The target is a DUF2384 domain-containing protein from Spirosoma aureum: MPAPDDDHIKRDQLPLSMAEDLADVLDLTDKEMATILTISIRTYHRLKQKGLLNPVASERLLMLKDLAEYGLEVFEDQSNFNEWLRFPLQELSNNSPLNLLDTATGIARIKTILGRIDYGVFS

The starting binder is a nanobody, numbered sequentially along its chain: QVQLQESGGGLVQAGGSLRLSCAASGSTYGIVFTDWDRQAPGKQRELVATISSNGRTDYADSVKGRFTISRDNAKNTVYLQMNSLKPEDTAVYYCNAIDIRNLGGGPDYWGQGTQVTVSS

Backbone model:
């Protein structure tokens, strides 16, 4: 008898369509999303026909979704959050938050910054 | 929480037009998709049209070219412009919304529905 709970947890794979939906929310190009997911653009395009992301890319997609949920909560405006994602921040050595989303550490860093802007305004 | 309110239904002659409205109120910043569904008597509810927060749209084959979904962000309102109406378009039309927290799942919020009746 297999151990489906262990296999289910370790083998969760998300459809590429969910990545496409999240990319639409964040106004990301296919190349930007593929970079965040750490897959090639060729792999991204191949999966558009009902493909599933590998487990690592699926986990990255969930991390990005969680960041987006938080950013939308903080900004209470999708357009303002997307603009902020692309704005160079001095704290990030003039990189945009978007530029850091291709690593788990970068995503965590941006979540921390979001937590601090609850009381401030960036322009 | 989000509340959705449909309006604009009614009785119309075949070939006519109606515009449905779905006004959203409450904490709407997390809504990433808004759909119009319809349910005719004795039939299953079916997806008619969808619009993303960035304006990307999609339609059921049965309404393509006749219906147009659009959004007015300033009013938090999604519209369904229905042209060239046919008796088979007779149904209760529901708007519904998907929150980013449940992306990949089903709709999180539903309206009460508005009746559209197309007479021949």
């Amino acid at each position: 008898m297999p151990a489906p709970d262990d296999d289910h947890i370790k083998r969760d794979q998300l459809p590429l369509s969910m990545a496409e939906d999240l990319a639409d929310v964040l106004d990301l190009t296919d190349k930007e999303m593929a970079t965040i997911l750490t897959i090639s653009i060729r792999t991204y395009h191949r999966l558009k026909q009902k493909g599933l992301l590998n487990p690592v890319a699926s986990e990255r997609l969930l991390m990005l979704k969680d960041l987006a949920e938080y950013g939308l909560e903080v900004f209470e405006d999708q357009s303002n959050f997307n603009e902020w994602l692309r704005f160079p921040l001095q704290e990030l050595s003039n990189n945009s938050p978007l530029n850091l989303l291709d690593t788990a550490t970068g995503i965590a860093r941006i979540k921390t910054i979001l937590g601090r802007i609850d009381y401030g305004v960036f322009s | 929480q989000v509340q959705l309110q449909e309006s604009g239904g009614g009785l119309v002659q075949a070939g006519g037009s109606l515009r449905l409205s779905c006004a959203a109120s409450g904490s709407t910043y997390g809504i990433v998709f808004t759909d119009w569904d319809r349910q005719a008597p004795g039939k299953q509810r079916e997806l008619v049209a969808t619009i993303s927060s960035n304006g990307r749209t999609d339609y059921a084959d049965s309404v393509k070219g006749r219906f147009t979904i659009s959004r007015d962000n300033a009013k938090n309102t999604v519209y369904l412009q229905m042209n060239s109406l046919k008796p088979e378009d007779t149904a209760v039309y529901y708007c519904n919304a998907i929150d980013i927290r449940n992306l990949g799942g089903g709709p999180d919020y539903w309206g009460q529905g508005t009746q559209v009746t197309v007479s021949s």

The site is mostly helical and rich in acidic residues. One part centers on target Asp21, Leu22, Asp24 and Val25, and another runs from Lys65 to Gln78. All structures and binding changes here come from computation, not laboratory measurement. Substituted residues are always the nanobody's, and the residues they contact are the target's. Each variant is compared with the parent sequence, the best so far.

The first variant has leucine in place of Arg101 and threonine in place of Leu103, both in CDR3. Arg101 rests against Glu69 and its backbone hydrogen-bonds to Lys65, while Leu103 contacts Asp21, Leu22 and Lys65. The pair is predicted to be very harmful. No reliable pose emerges, perhaps because a favorable charge and some nonpolar surface disappear together.

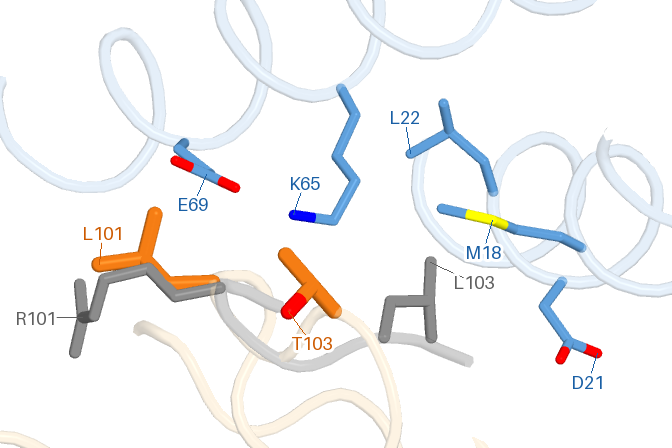
Leucine at 101 and threonine at 103, overlaid on the parent pose near Leu22, Lys65 and Glu69, with old side chains gray, new ones orange and target residues blue. These views use one predicted model apiece and draw its polar contacts as dashes; some don't hold up in repeat predictions, and the text doesn't count them.

Next come asparagine in place of Val32, proline in place of Ser53 and phenylalanine in place of Ile100. The originals respectively touch Val25, hydrogen-bond to Gln78, and lie against Ala68, Glu69 and Leu72. This variant scores far below the parent, with an uncertain pose. Added polarity, rigidity or bulk could each be responsible.

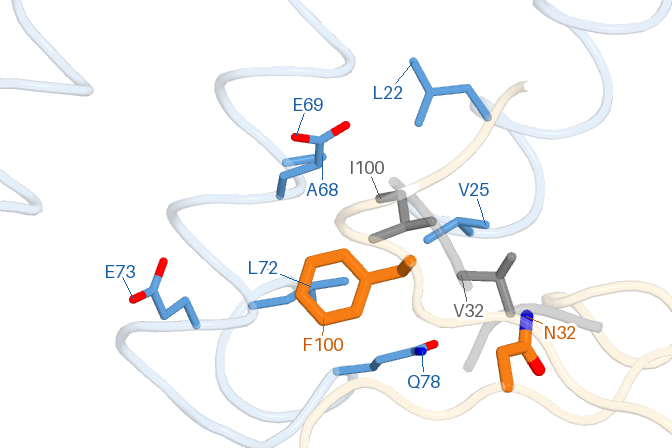
Asparagine at 32 and phenylalanine at 100, overlaid on the parent pose near target Val25, Ala68 and Leu72.

Another variant puts arginine in place of Gly30 in CDR1, which grazes Gln78, and glycine in place of Ser53 in CDR2, which hydrogen-bonds to it. Predicted binding is greatly improved, making this the parent. Arg30 finds no lasting partner and Gly53 only brushes Gln78. Elsewhere, binder Phe33 reaches Asp24 and Arg56 forms a salt bridge with Asp27, while Tyr29 loses its backbone bond to Gln78 and Asn54 stops packing against Asp24. The loops may have settled differently, helped by extra positive charge.

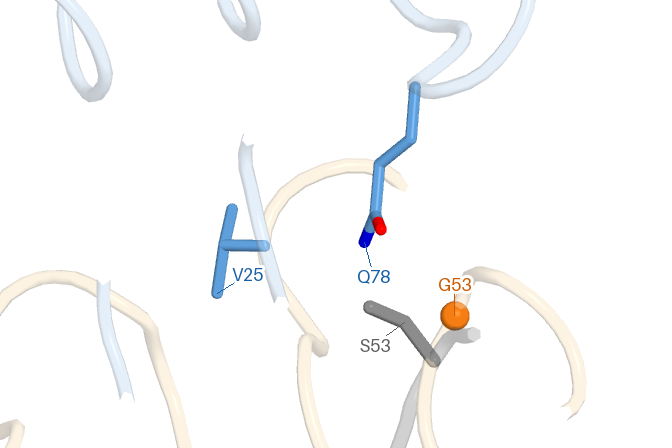
Glycine at 53, with target Val25 and Gln78.

Threonine in place of Ser52, tyrosine in place of Gly53 and glutamate in place of Arg101 alter residues that hydrogen-bond to Asp24, brush Gln78 and lean on Glu69, respectively. The predicted effect is strongly negative. Tyr53 settles against Gln78, but Thr52 touches Asp24 without the hydrogen bond, and Arg56 loses Asp27. Glu101 keeps its backbone bond yet sits near Glu69, where like charges probably repel.

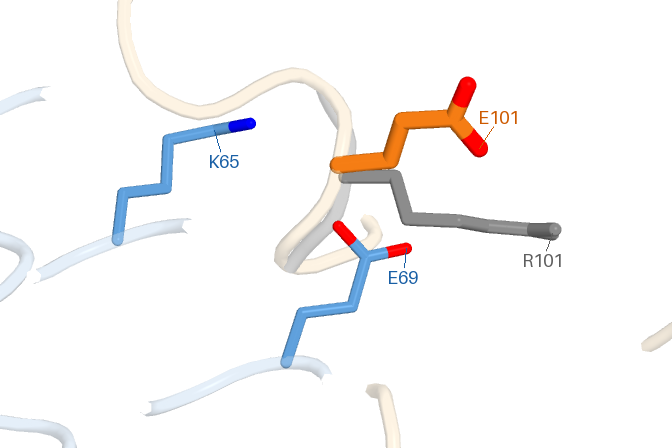
Glutamate at 101, with target Lys65 and Glu69.

Tryptophan then goes in place of both Ile100, beside Ala68, Glu69 and Leu72, and Leu103, beside Asp21, Leu22 and Lys65. The result is computed to be highly unfavorable. The nanobody cannot be placed confidently, and the large rings may not fit against these helices.

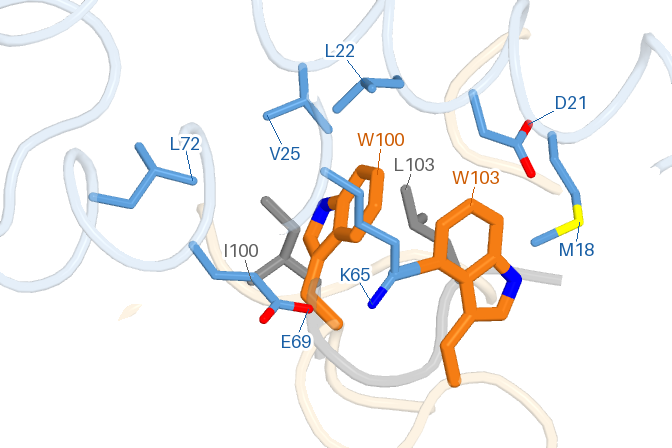
Tryptophans at 100 and 103, near target Leu22, Lys65 and Leu72.

Lysine in place of Asn54, which hydrogen-bonds to the backbone of Asp24, is paired with leucine in place of Arg101, the neighbor of Glu69. Predicted binding is sharply reduced, with no dependable pose. Lysine may be unable to reproduce that short-range bond, and leucine offers Glu69 no opposite charge.

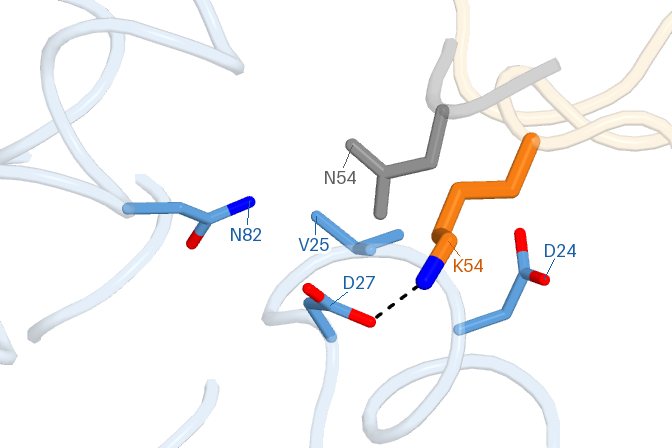
Lysine at 54, near target Asp24 and Asp27.

In CDR1, proline in place of Ile31 accompanies isoleucine in place of Phe33. The backbone of Ile31 hydrogen-bonds to Gln78, and Phe33 covers Asp21 and Asp24. These substitutions are predicted to be very harmful, and the pose is unresolved. Proline may distort the loop, while isoleucine lacks the ring's broad face.

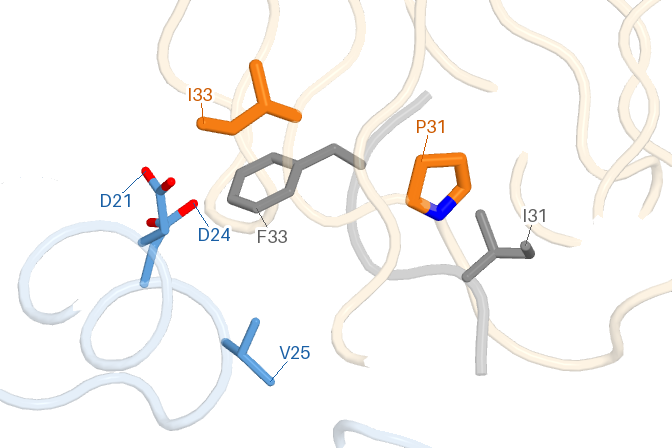
Proline at 31 and isoleucine at 33, with target Asp21, Asp24 and Val25.

The following variant carries aspartate in place of Asn54, a partner of the Asp24 backbone, and methionine in place of Leu103, which meets Asp21, Leu22 and Lys65. It scores far below the parent and lacks a trustworthy pose. Aspartate brings negative charge to an acidic patch, and methionine may fit less snugly than leucine.

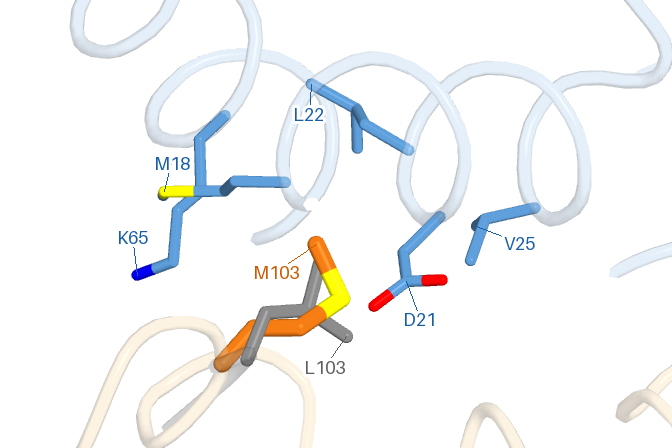
Methionine at 103, near target Asp21, Leu22 and Lys65.

Phenylalanine in place of Tyr29 comes with lysine in place of Arg56 and arginine in place of Asp108. Tyr29 lies on Leu72, Glu73 and Glu76, Arg56 forms salt bridges with Asp24 and Asp27, and CDR3's Asp108 has no stable contact. The combination is computed to be favorable and becomes the parent. Phe29 keeps Leu72 and Glu76, Lys56 merely skims Asp24, and Arg108 has no steady partner. These contacts do not explain the gain, although a more positive nanobody may suit the acidic site.

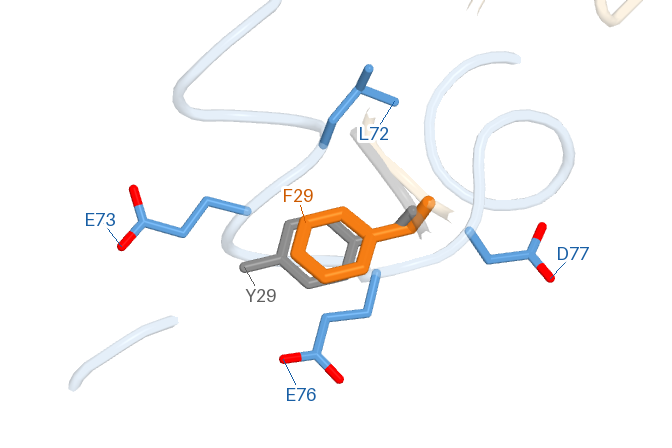
Phenylalanine at 29, with target Leu72, Glu73 and Glu76.

Tyrosine returns in place of Phe29, against Leu72 and Glu76, along with lysine in place of Arg101, against Glu69. Predicted binding is essentially unchanged, so the parent stays. Tyr29 makes the same contacts, Lys101 keeps the backbone bond to Lys65 but leaves Glu69, and binder Arg30 gains salt bridges with Glu69 and Glu73. Keeping both the ring and the positive charge may be why the pair is tolerated.

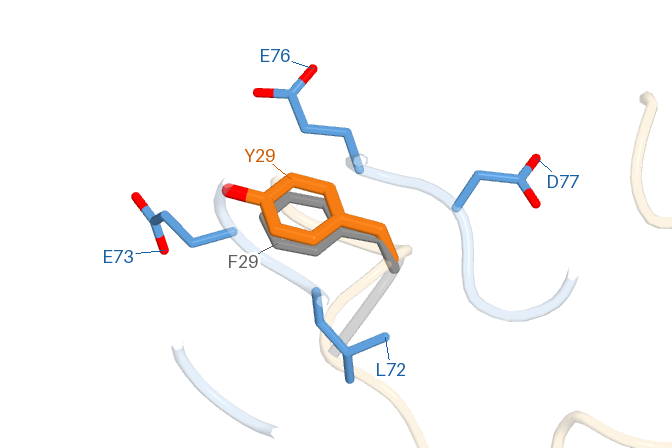
Tyrosine at 29, with target Leu72, Glu73 and Glu76.

Valine in place of Phe29, which covers Leu72 and Glu76, is combined with lysine in place of Gly53, which lightly touches Asp24 and Gln78. The predicted effect is negative. Lys53 rests on Gln78 and binder Asn54 gains a hydrogen bond to it, but Val29 retains only Glu76. Losing the nonpolar contact with Leu72 is a plausible cost.

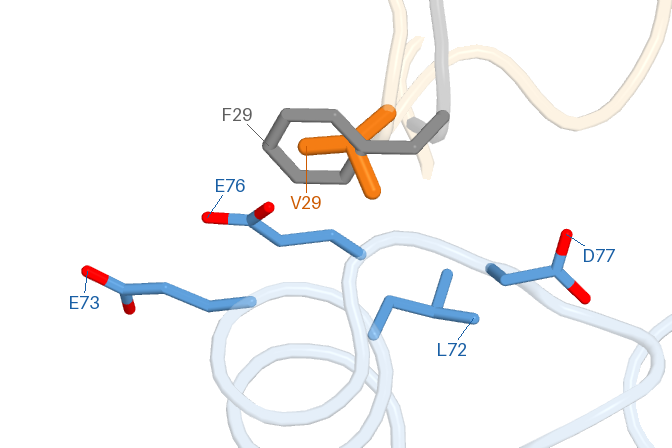
Valine at 29, with target Leu72 and Glu76.

Back in CDR3, glycine in place of Arg101 removes the side chain beside Glu69, and alanine in place of Gly104 enlarges a residue that grazes Met18. Predicted binding is greatly reduced, with no clear pose. Lost charge or an altered loop shape could account for this.

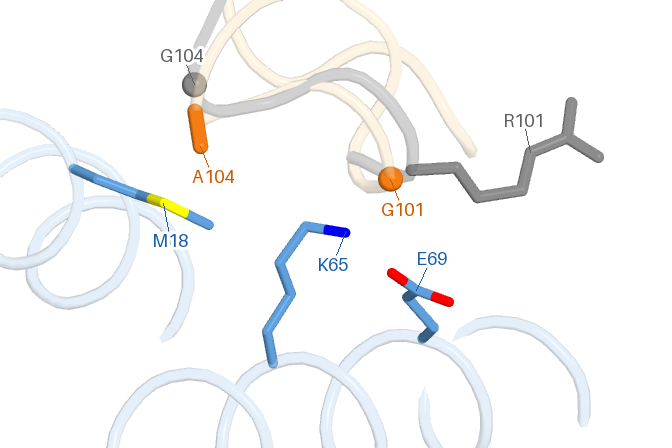
Glycine at 101 and alanine at 104, overlaid on the parent pose near target Met18, Lys65 and Glu69.

Lysine in place of Asp58 in CDR2 and arginine in place of Ile98 in CDR3 change residues without steady target contacts. This variant scores above the parent and replaces it. Arg98 forms a salt bridge with Asp21, binder Phe33 gains Val25, and Lys58 remains without a partner. The bridge probably contributes, though the charge reversal at 58 may also help.

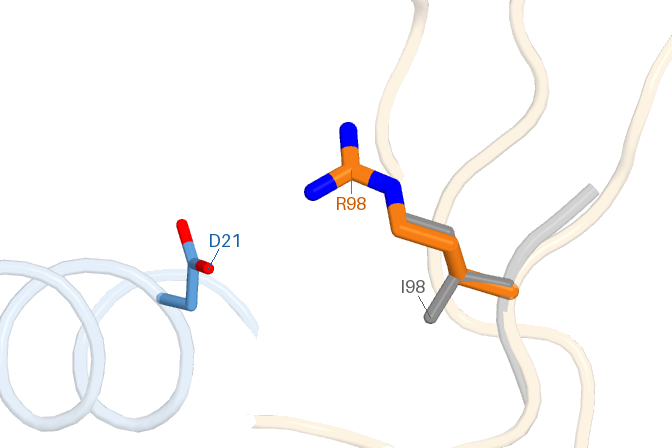
Arginine at 98, with target Asp21.

Histidine in place of Ile31, now only skimming Gln78, is tested with glutamine in place of Arg98, the partner of Asp21. The pair is computed to be highly unfavorable, and no convincing pose results. Neutral glutamine cannot form the salt bridge, but histidine may share the blame.

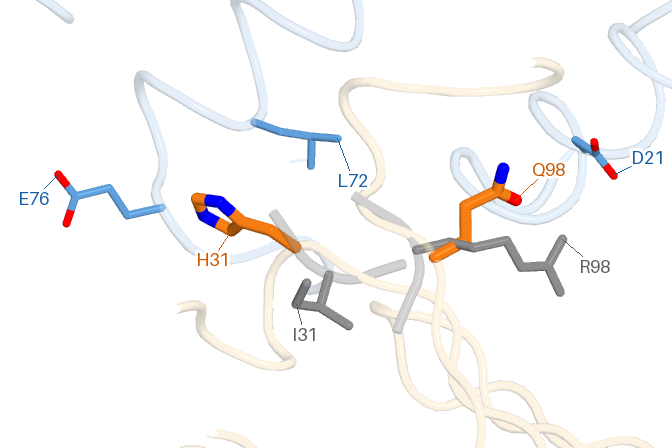
Histidine at 31 and glutamine at 98, with target Asp21, Leu72 and Glu76.

Another variant has tryptophan in place of Phe29, asparagine in place of Ser52 and serine in place of Gly53. The originals respectively cover Leu72, Glu73 and Glu76, hydrogen-bond to Asp24, and brush Gln78. The change is predicted to be harmful. Asn52 keeps the Asp24 bond, Trp29 hydrogen-bonds to Glu73, and Gln78 bonds to Ser53 and the backbones of binder residues 29 and 31. However, Phe33 loses Asp24 and Val25, suggesting that the new bonds come at the expense of more useful packing.

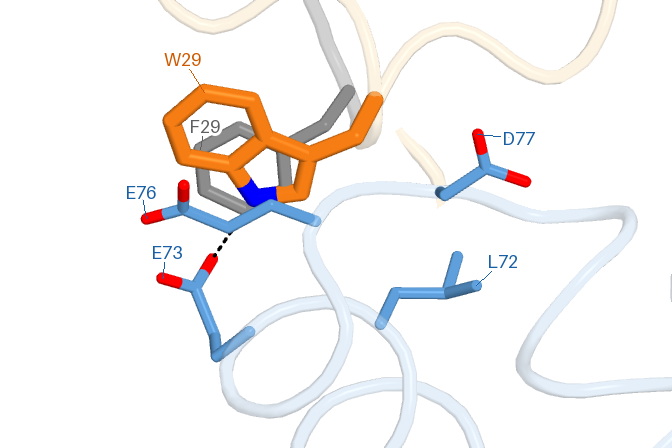
Tryptophan at 29, with target Leu72, Glu73 and Glu76.

Methionine in place of Val32, serine in place of Leu103 and methionine in place of Gly104 affect contacts with Val25, with Asp21 and Leu22, and marginally with Met18. The variant scores far below the parent, and its pose is unreliable. Serine probably leaves Leu22 uncovered, and either methionine could crowd the interface.

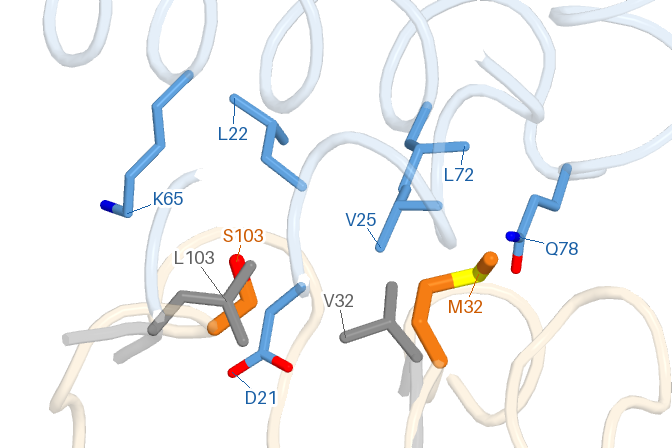
Methionine at 32 and serine at 103, overlaid on the parent pose near target Asp21, Leu22 and Val25.

The best design carries Phe29, Arg30, Gly53, Lys56, Lys58, Arg98 and Arg108, has a confidently modelled interface, and scores far above the starting nanobody: QVQLQESGGGLVQAGGSLRLSCAASGSTFRIVFTDWDRQAPGKQRELVATISGNGKTKYADSVKGRFTISRDNAKNTVYLQMNSLKPEDTAVYYCNARDIRNLGGGPRYWGQGTQVTVSS

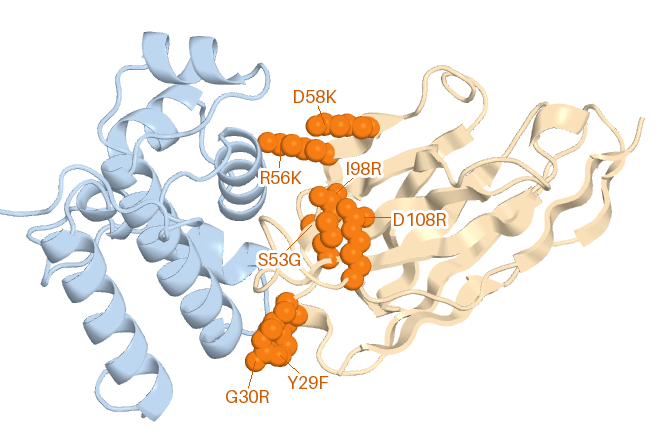
The final complex, with the target pale blue, the binder pale orange and side chains that differ from the start as orange spheres.

The predictions favor moderate-sized nonpolar side chains on the target's helices: binder Val32 on Val25, Ile100 on Ala68 and Leu72, and Leu103 on Leu22. They favor phenylalanine or tyrosine at 29 over Leu72 and Glu76, and Phe33 across Asp21, Asp24 and Val25. Small polar Ser52 and Asn54 hydrogen-bond to Asp24, with glycine between them. Positive side chains meet the acidic surface, with Arg98 bridging to Asp21, Lys56 to Asp27 in the final model, and Arg101 beside Glu69.

The predictions disfavor acidic residues at 54 or 101, losing the positive charge at 98 or 101, enlarging Ile100 or Gly104, and replacing Leu103. Extra hydrogen bonds to Gln78 bring no evident benefit. Because every variant combines substitutions, these preferences remain inferences about the individual positions.